The starting design is a nanobody that, as modelled, sits against its target using framework residues as well as its three CDR loops. The target is the molybdopterin synthase sulfur carrier subunit from Actinomycetaceae, or possibly one domain of it.

Target sequence: MTRAHVTYFAGAAEAAGTRTETVDVPQSIDAAELRACLAVGKSVHFADLVGVCALIIDGQTISEAERCQLGDNVQIEVLPPFAGG

Starting nanobody: QVQLVESGGGVVQPGRSLRLSCAASGSTSGLIVMGWYRQAPGKQRELVASILVSSDATNYADSVKGRFTISRDNSKNTMYLQMNSLKPEDTAVYYCYAGARKEEWDSFKGFERYWGQGTQVTVSS

Backbone model:
């Protein structure tokens, strides 16, 4: 397990009920698993929203299909989808 | 299709323990997460504990950390929630939950979610 420092933006912050939090997550994780970890302590509405949010890990988007290896004290940013524009 | 059946709810005094069970059946190979939601009267359903299928990594809501423990049996078909040091604020209907990746053309569409029927937990003196 590693400690992730999570920042939520815009509607994601509203749905999460906070702008920041710390979550313990496995060091080996894929995007779907990360979304599942973020949903703990939250409503079903948040769980639906985070399923479609962009996840930025230490400044980089992650591949949805690949497992990533997280370092210590990883920084995660959660951004709600922005329509093609 | 995944079917989930909960058991183990009841009425207990504060400070006591209960153990909830959830049996999963059907096409379970696509699941990525299992967990327990709860819903108190007039409140939104809240995820209180989860376990990742691939790693058995667990997460807990702050309100239950140190008191609740989620686990799975060796077959991985039954999940448990051990609830210790129960408080009146833990009174709710508890729902077993499982999430699978949507098998749409775009895996970014979130989770397909499955729910049990719910089991009542009442903590009252």
């Amino acid at each position: 397990m590693t400690r992730a420092h999570v920042t939520y933006f815009a509607g994601a912050a509203e749905a999460a009920g906070t702008r920041t939090e710390t979550v313990d997550v496995p060091q080996s994780i894929d995007a779907a698993e990360l979304r599942a970890c973020l949903a703990v302590g939250k409503s079903v509405h948040f769980a639906d929203l985070v399923g479609v949010c962009a996840l930025i890990i230490d400044g980089q988007t992650i591949s949805e299909a690949e497992r990533c290896q997280l370092g210590d004290n990883v920084q995660i940013e959660v951004l709600p989808p922005f329509a093609g524009g | 299709q995944v079917q989930l059946v909960e058991s183990g709810g009841g009425v207990v005094q504060p400070g006591r323990s209960l153990r909830l069970s959830c049996a999963a059946s059907g096409s379970t190979s696509g699941l990525i997460v299992m967990g327990w939601y709860r819903q108190a009267p007039g409140k939104q359903r809240e995820l209180v504990a989860s376990i990742l299928v691939s790693s058995d990594a667990t997460n807990y809501a702050d309100s239950v950390k140190g008191r609740f423990t989620i686990s799975r049996d060796n077959s991985k078909n039954t999940m448990y929630l051990q609830m210790n040091s129960l408080k009146p604020e833990d009174t709710a209907v508890y729902y077993c939950y499982a999430g699978a990746r949507k098998e749409e053309w775009d895996s970014f569409k979130g989770f397909e979610r499955y729910w049990g029927q719910g089991t009542q937990v009442t903590v009252s003196s």

All structures and changes in binding described here are predictions, not measurements. Numbering runs sequentially along each chain, without an antibody scheme.

In the nanobody's framework, Tyr37, Arg45 and Trp115 surround target Val44, while Leu47 lies against target Ala39 and Val40 and forms backbone hydrogen bonds with Gly41 and Lys42. CDR1 rests on the target helix bearing Ala32 and Ala36. CDR2 covers target Pro26, Glu33 and Cys37, and CDR3 supplies salt bridges. Each mutant is built on and compared with the incumbent, the best design so far.

What does Arg101Val do in CDR3? Computed binding goes down sharply. The arginine forms a salt bridge with target Asp30, which a short, uncharged valine cannot make, and the mutant has no reliable pose. Losing that charge pair is the likely cause.

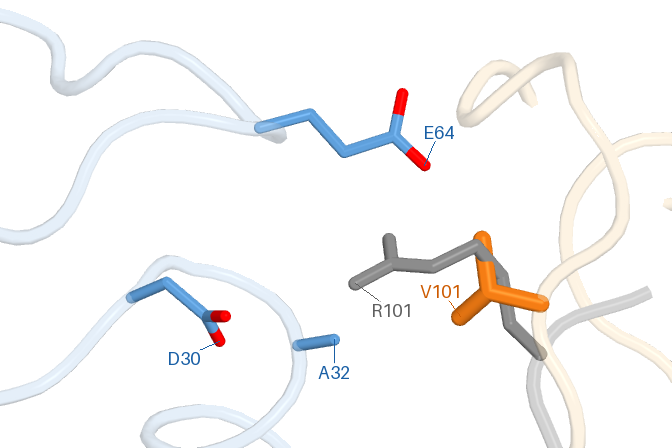
Arg101Val near target Asp30, Ala32 and Glu64, with the old side chain gray, the new one orange and target residues blue. In every panel, a dashed line is a polar contact in that particular model; the text follows the consensus of the predictions, so the two can differ.

How does Ser50Thr in CDR2 fare alongside Lys109Tyr in CDR3? The mutant is predicted to bind far worse. Ser50 only grazes target Ala36 and Val40, whereas threonine, with its extra methyl, sits against Val40. Lys109 has no lasting contact, and tyrosine just brushes target Gly51. These small gains leave the drop unexplained.

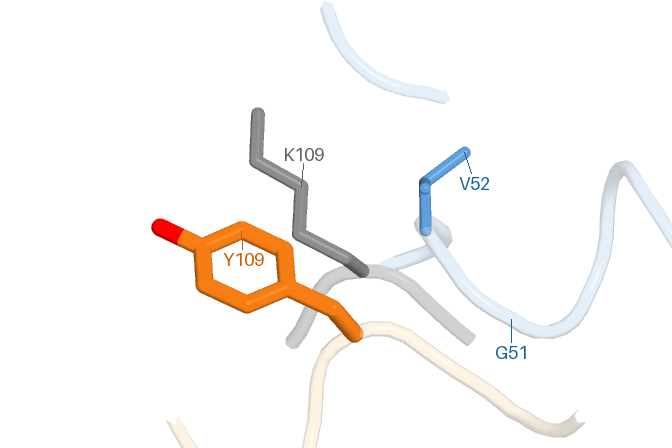
Lys109Tyr with target Gly51 and Val52.

What follows from Asn59Tyr with Arg113Lys? By the model, this mutant is much less likely to bind. In CDR2, Asn59 hydrogen-bonds to the backbone of target Asp24 and touches Val40; in CDR3, Arg113 forms a salt bridge with target Asp48. No dependable pose emerges. Tyrosine's bulk or lysine's shorter reach could be responsible.

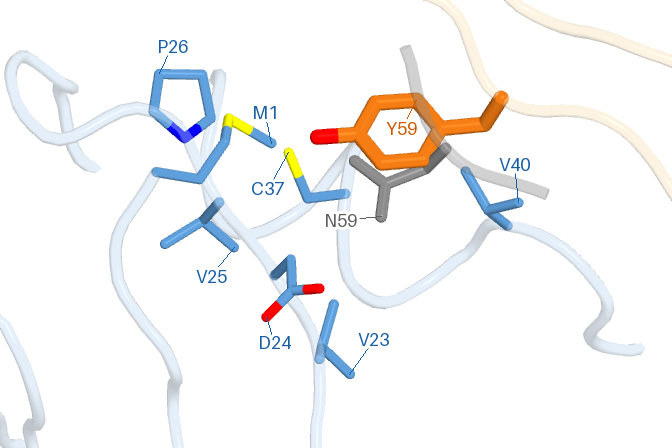
Asn59Tyr among target residues including Asp24, Pro26, Cys37 and Val40.

Suppose Ile32Val in CDR1 accompanies Leu52Asp in CDR2? Predicted binding falls steeply. Ile32 rests on target Ala32, and Leu52 nestles among target Pro26, Glu33 and Cys37. The mutant cannot be placed with confidence. Valine trims the first contact, while aspartate plausibly replaces a hydrophobic fit with repulsion from Glu33.

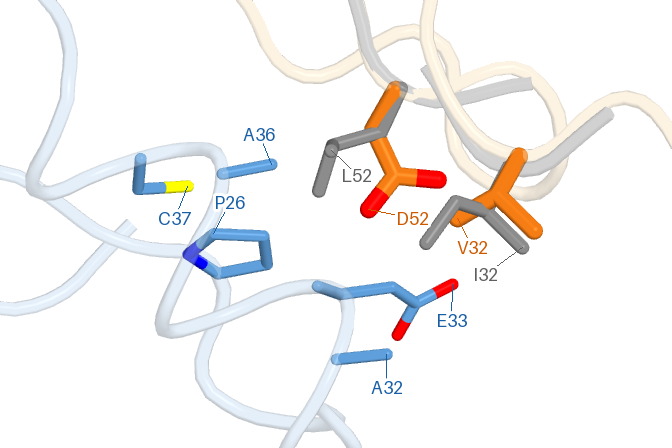
Leu52Asp and Ile32Val laid onto the incumbent's pose, with target Pro26, Ala32, Glu33 and Cys37.

Where do Ser50Gly and Asn59His leave the design? It scores far below the incumbent in predicted binding, and its pose is uncertain. Glycine removes the serine's light touch on target Ala36 and Val40, and histidine puts a ring where asparagine bonds to the Asp24 backbone. Either could matter.

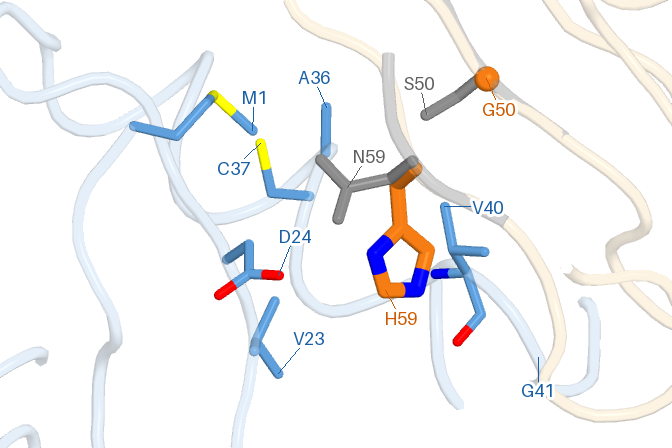
Asn59His and Ser50Gly laid onto the incumbent's pose, with target Asp24, Ala36 and Val40.

What about Leu52Glu with Arg101Gly? Computed binding drops heavily, and no convincing pose forms. Glutamate brings a negative charge to the site beside target Glu33, and glycine cannot bridge to target Asp30. Both changes look ill suited to this acidic stretch.

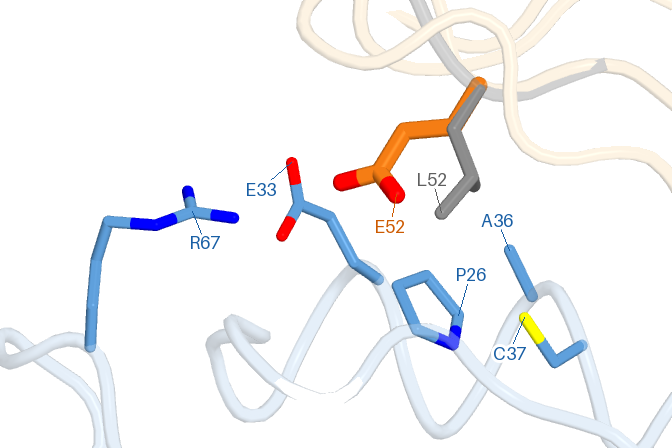
Leu52Glu laid onto the incumbent's pose, with target Pro26, Glu33 and Cys37.

How do Phe108Ala and Arg113Asn, both in CDR3, compare with the incumbent? They are predicted to bind much worse. Phe108 skims target Gly51 and Val52, while alanine skims Arg35, Gly51 and Glu64. Asn113 reduces the salt bridge with target Asp48 to a hydrogen bond. The nanobody shifts: its Ile32 gains target Glu33, but Tyr37 and Arg45 leave target Val44, and Leu47 leaves Ala39. That loosening of the framework may explain the loss.

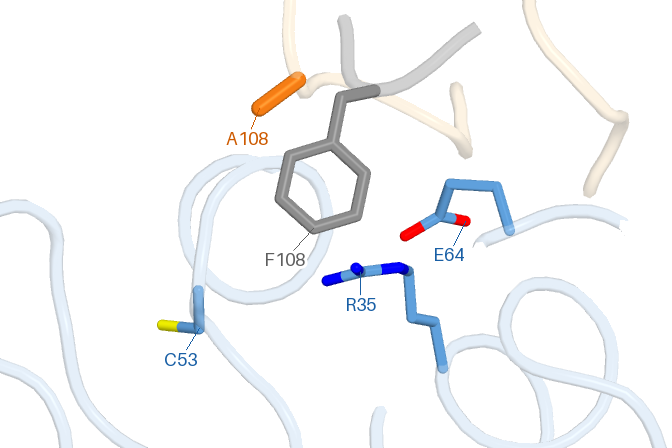
Phe108Ala with target Arg35, Cys53 and Glu64.

What happens with Phe108His and Gly110Pro in CDR3? The model makes binding far less likely. Histidine keeps only a faint contact with target Val52, while proline settles against target Gly51, which the glycine merely grazes. Elsewhere, the nanobody's Asn59 loses its hydrogen bond to target Asp24. Neither substitution can be singled out.

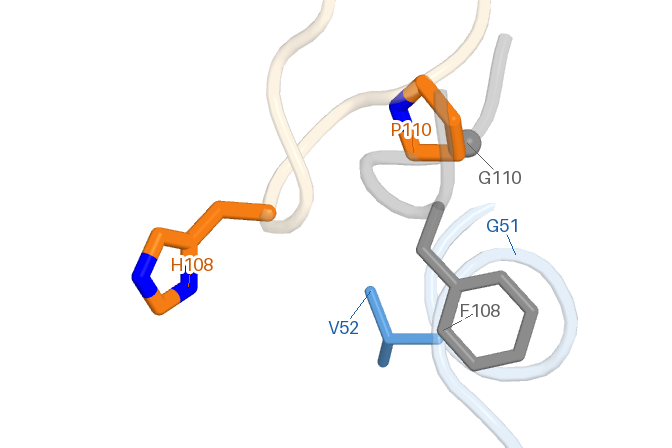
Phe108His and Gly110Pro beside target Gly51 and Val52, with the old binder laid onto the new pose.

And Ser55Phe in CDR2 with Phe108Tyr? Computed binding goes down a long way. The original residues make only glancing contacts, Ser55 with target Pro26 and Phe108 with target Gly51 and Val52, yet the mutant finds no trustworthy pose. Added bulk may interfere, but the contacts do not settle it.

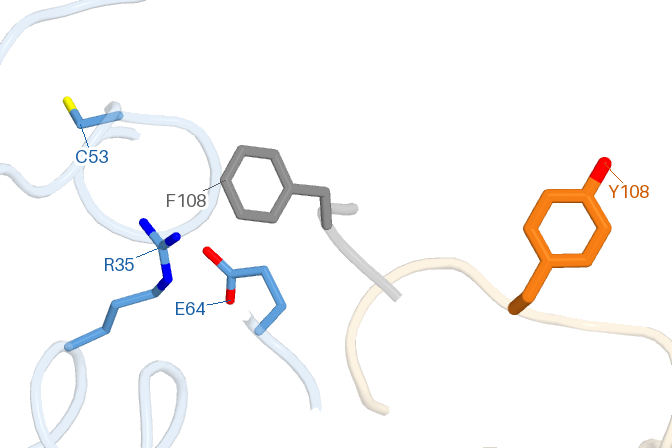
Phe108Tyr laid onto the incumbent's pose, with target Arg35, Cys53 and Glu64.

What is the effect of Asn59Phe with Phe108Leu? This pair scores far below the incumbent in modelled binding. Phe59 lies against target Pro26, Cys37 and Val40 but has no side-chain group to bond with Asp24, and Leu108 makes no consistent contact. More hydrophobic contact at position 59 is not enough in this combination.

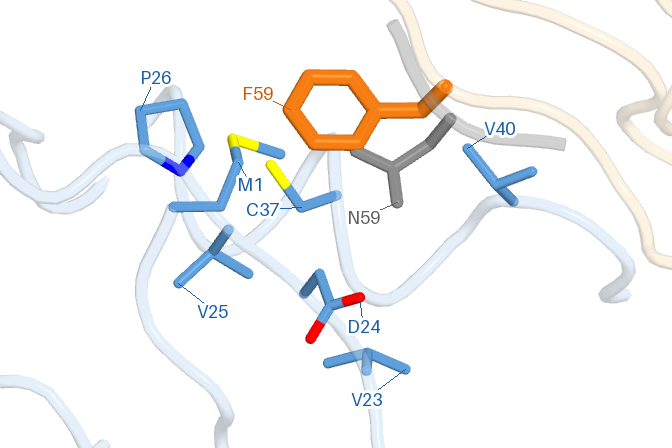
Asn59Phe with target Asp24, Pro26, Cys37 and Val40.

How do Leu52Gly and Ala57Gln play out in CDR2? The prediction is for far worse binding, with no well-defined pose. Glycine removes the side chain covering target Pro26, Glu33 and Cys37. Glutamine is long and polar where alanine fits against target Met1 and Pro26. Together they may leave a gap and a crowded spot.

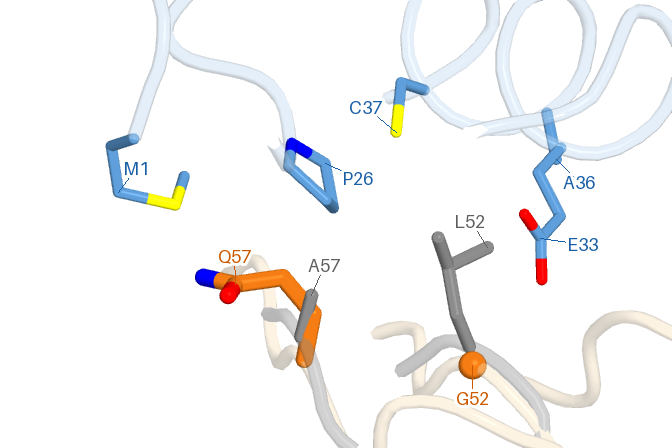
Ala57Gln and Leu52Gly with target Met1, Pro26, Glu33 and Cys37.

What comes of Leu52His with Thr58Ser, also in CDR2? The mutant is less likely to bind, by the model. Histidine retains target Pro26 and Glu33 but not Cys37, and serine loses threonine's slight contact with target Met1. The pose moves, bringing CDR1 onto target Glu33 and Val40 while framework contacts with Val44 and Ala39 break. The new contacts apparently do not compensate.

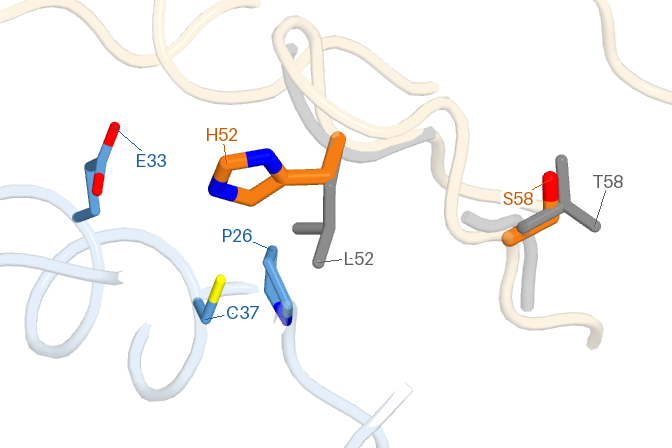
Leu52His and Thr58Ser by target Pro26, Glu33 and Cys37, with the old binder laid onto the new pose.

What do Ser107Tyr and Gly110Pro do together in CDR3? Computed binding goes up, and this mutant becomes the incumbent. Ser107 has no stable contact, whereas tyrosine just reaches target Val52. Proline again presses on target Gly51 and may stiffen the loop. Since the same proline fares badly alongside His108, the gain can be credited only to the pair.

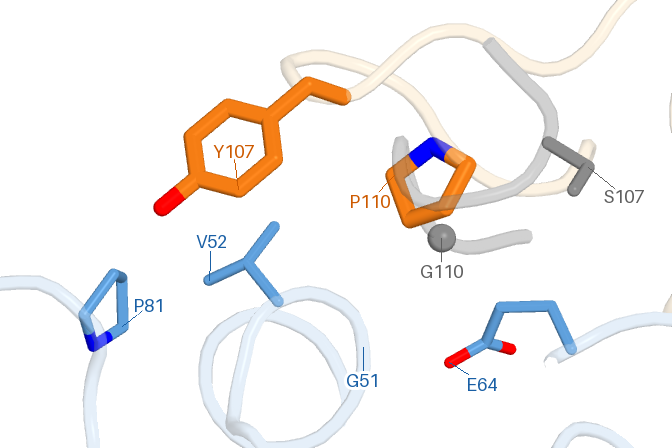
Gly110Pro and Ser107Tyr with target Gly51, Val52, Glu64 and Pro81.

How does the design respond to Ser54Asp in CDR2 with Arg113Gln? It is predicted to bind far worse, so the incumbent stays. Ser54 hydrogen-bonds to target Glu33, where aspartate sets like charges close together. Gln113 touches target Ala47 instead of bridging to Asp48. In the shifted pose, the nanobody's Tyr37 moves from target Val44 to Gly41, Arg45 also leaves Val44, and Glu46 leaves Gly41. Poorer charge matching is a likely contributor.

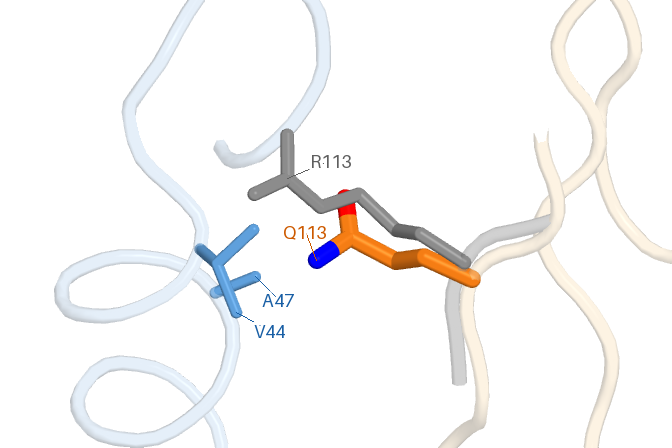
Arg113Gln by target Val44 and Ala47, with the old binder laid onto the new pose.

What does Trp105Leu do in CDR3? It scores above the incumbent in predicted binding and is carried forward. Tryptophan only brushes target Glu64, and leucine makes no persistent contact. The gain belongs to this substitution, though the contacts do not explain it; a smaller side chain may let the loop settle more easily.

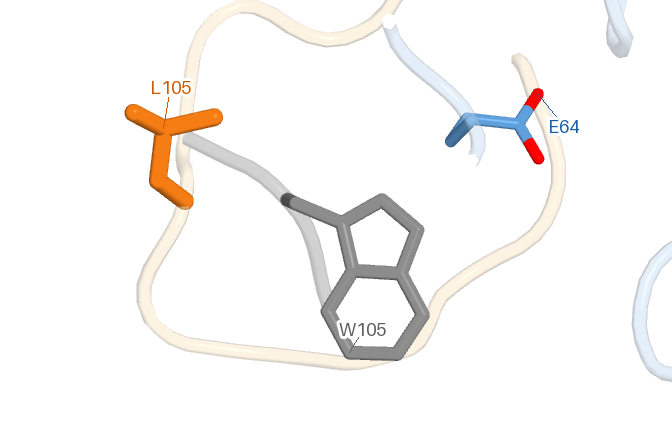
Trp105Leu with target Glu64.

What results from Phe108Glu with Phe111Leu in CDR3? The mutant is predicted to bind better and replaces the incumbent. Position 108 has no regular target contact before or after, so it may tolerate a charge. Phe111 grazes target Ala32 and Arg35, while leucine fits against Ala32 as the nanobody's Ile32 leaves it. Tyr107 now lies on target Glu64 and Ala65, Asn59 gains target Cys37, and Arg101 no longer sits near the like charge of target Arg67. This rearrangement may underlie the gain, but neither substitution is isolated.

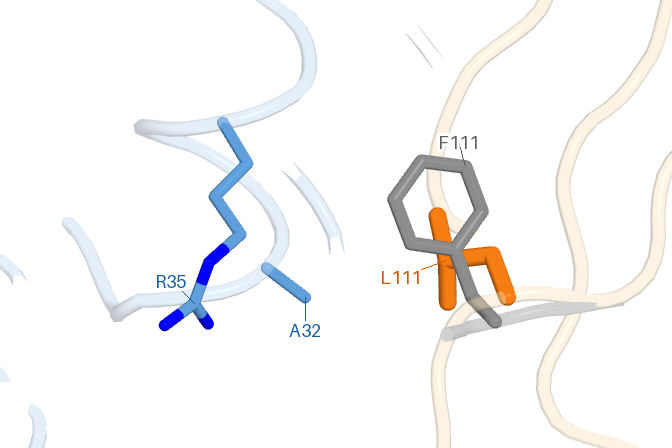
Phe111Leu with target Ala32 and Arg35.

The best design overall carries Trp105Leu, Ser107Tyr, Phe108Glu, Gly110Pro and Phe111Leu, all in CDR3. It has a confidently modelled interface and is predicted to bind far better than the start.

Final nanobody: QVQLVESGGGVVQPGRSLRLSCAASGSTSGLIVMGWYRQAPGKQRELVASILVSSDATNYADSVKGRFTISRDNSKNTMYLQMNSLKPEDTAVYYCYAGARKEELDYEKPLERYWGQGTQVTVSS

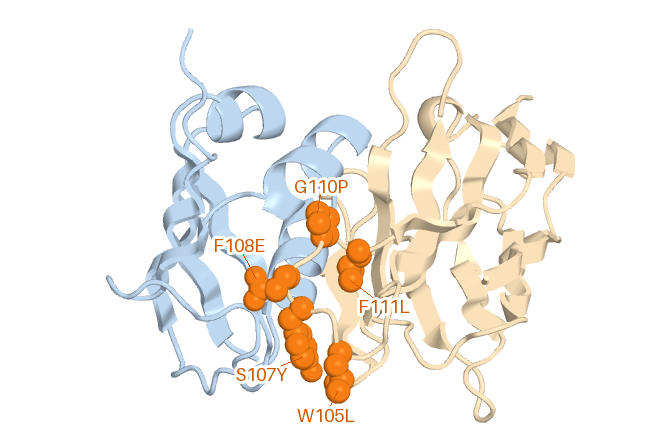
The final complex, with the target pale blue, the nanobody pale orange and side chains that differ from the start as orange spheres.

For this target, the predictions favor an undisturbed nanobody framework: Tyr37, Arg45 and Trp115 around target Val44, and Leu47 along target residues 39 to 42. They also favor a hydrophobic Leu52 over target Pro26, Glu33 and Cys37, a small Ala57 against Pro26, a neutral Ser54 bonding to Glu33, a compact Asn59 by Val40, and a positive Arg113 facing Asp48. Evidence for these side chains comes from paired substitutions, so each preference is tentative. Arg101 is worth keeping because valine alone is so costly in the starting design, although its salt bridge is not among the final contacts.

The room for predicted improvement lies in CDR3, with leucine rather than tryptophan at 105, an aromatic Tyr107 over target Glu64 and Ala65, Pro110 near target Gly51, and an aliphatic Leu111 on target Ala32, accompanied by Glu108. The predictions discourage acidic side chains beside target Glu33, rings at nanobody position 59, and changes that pull the framework off target Val44.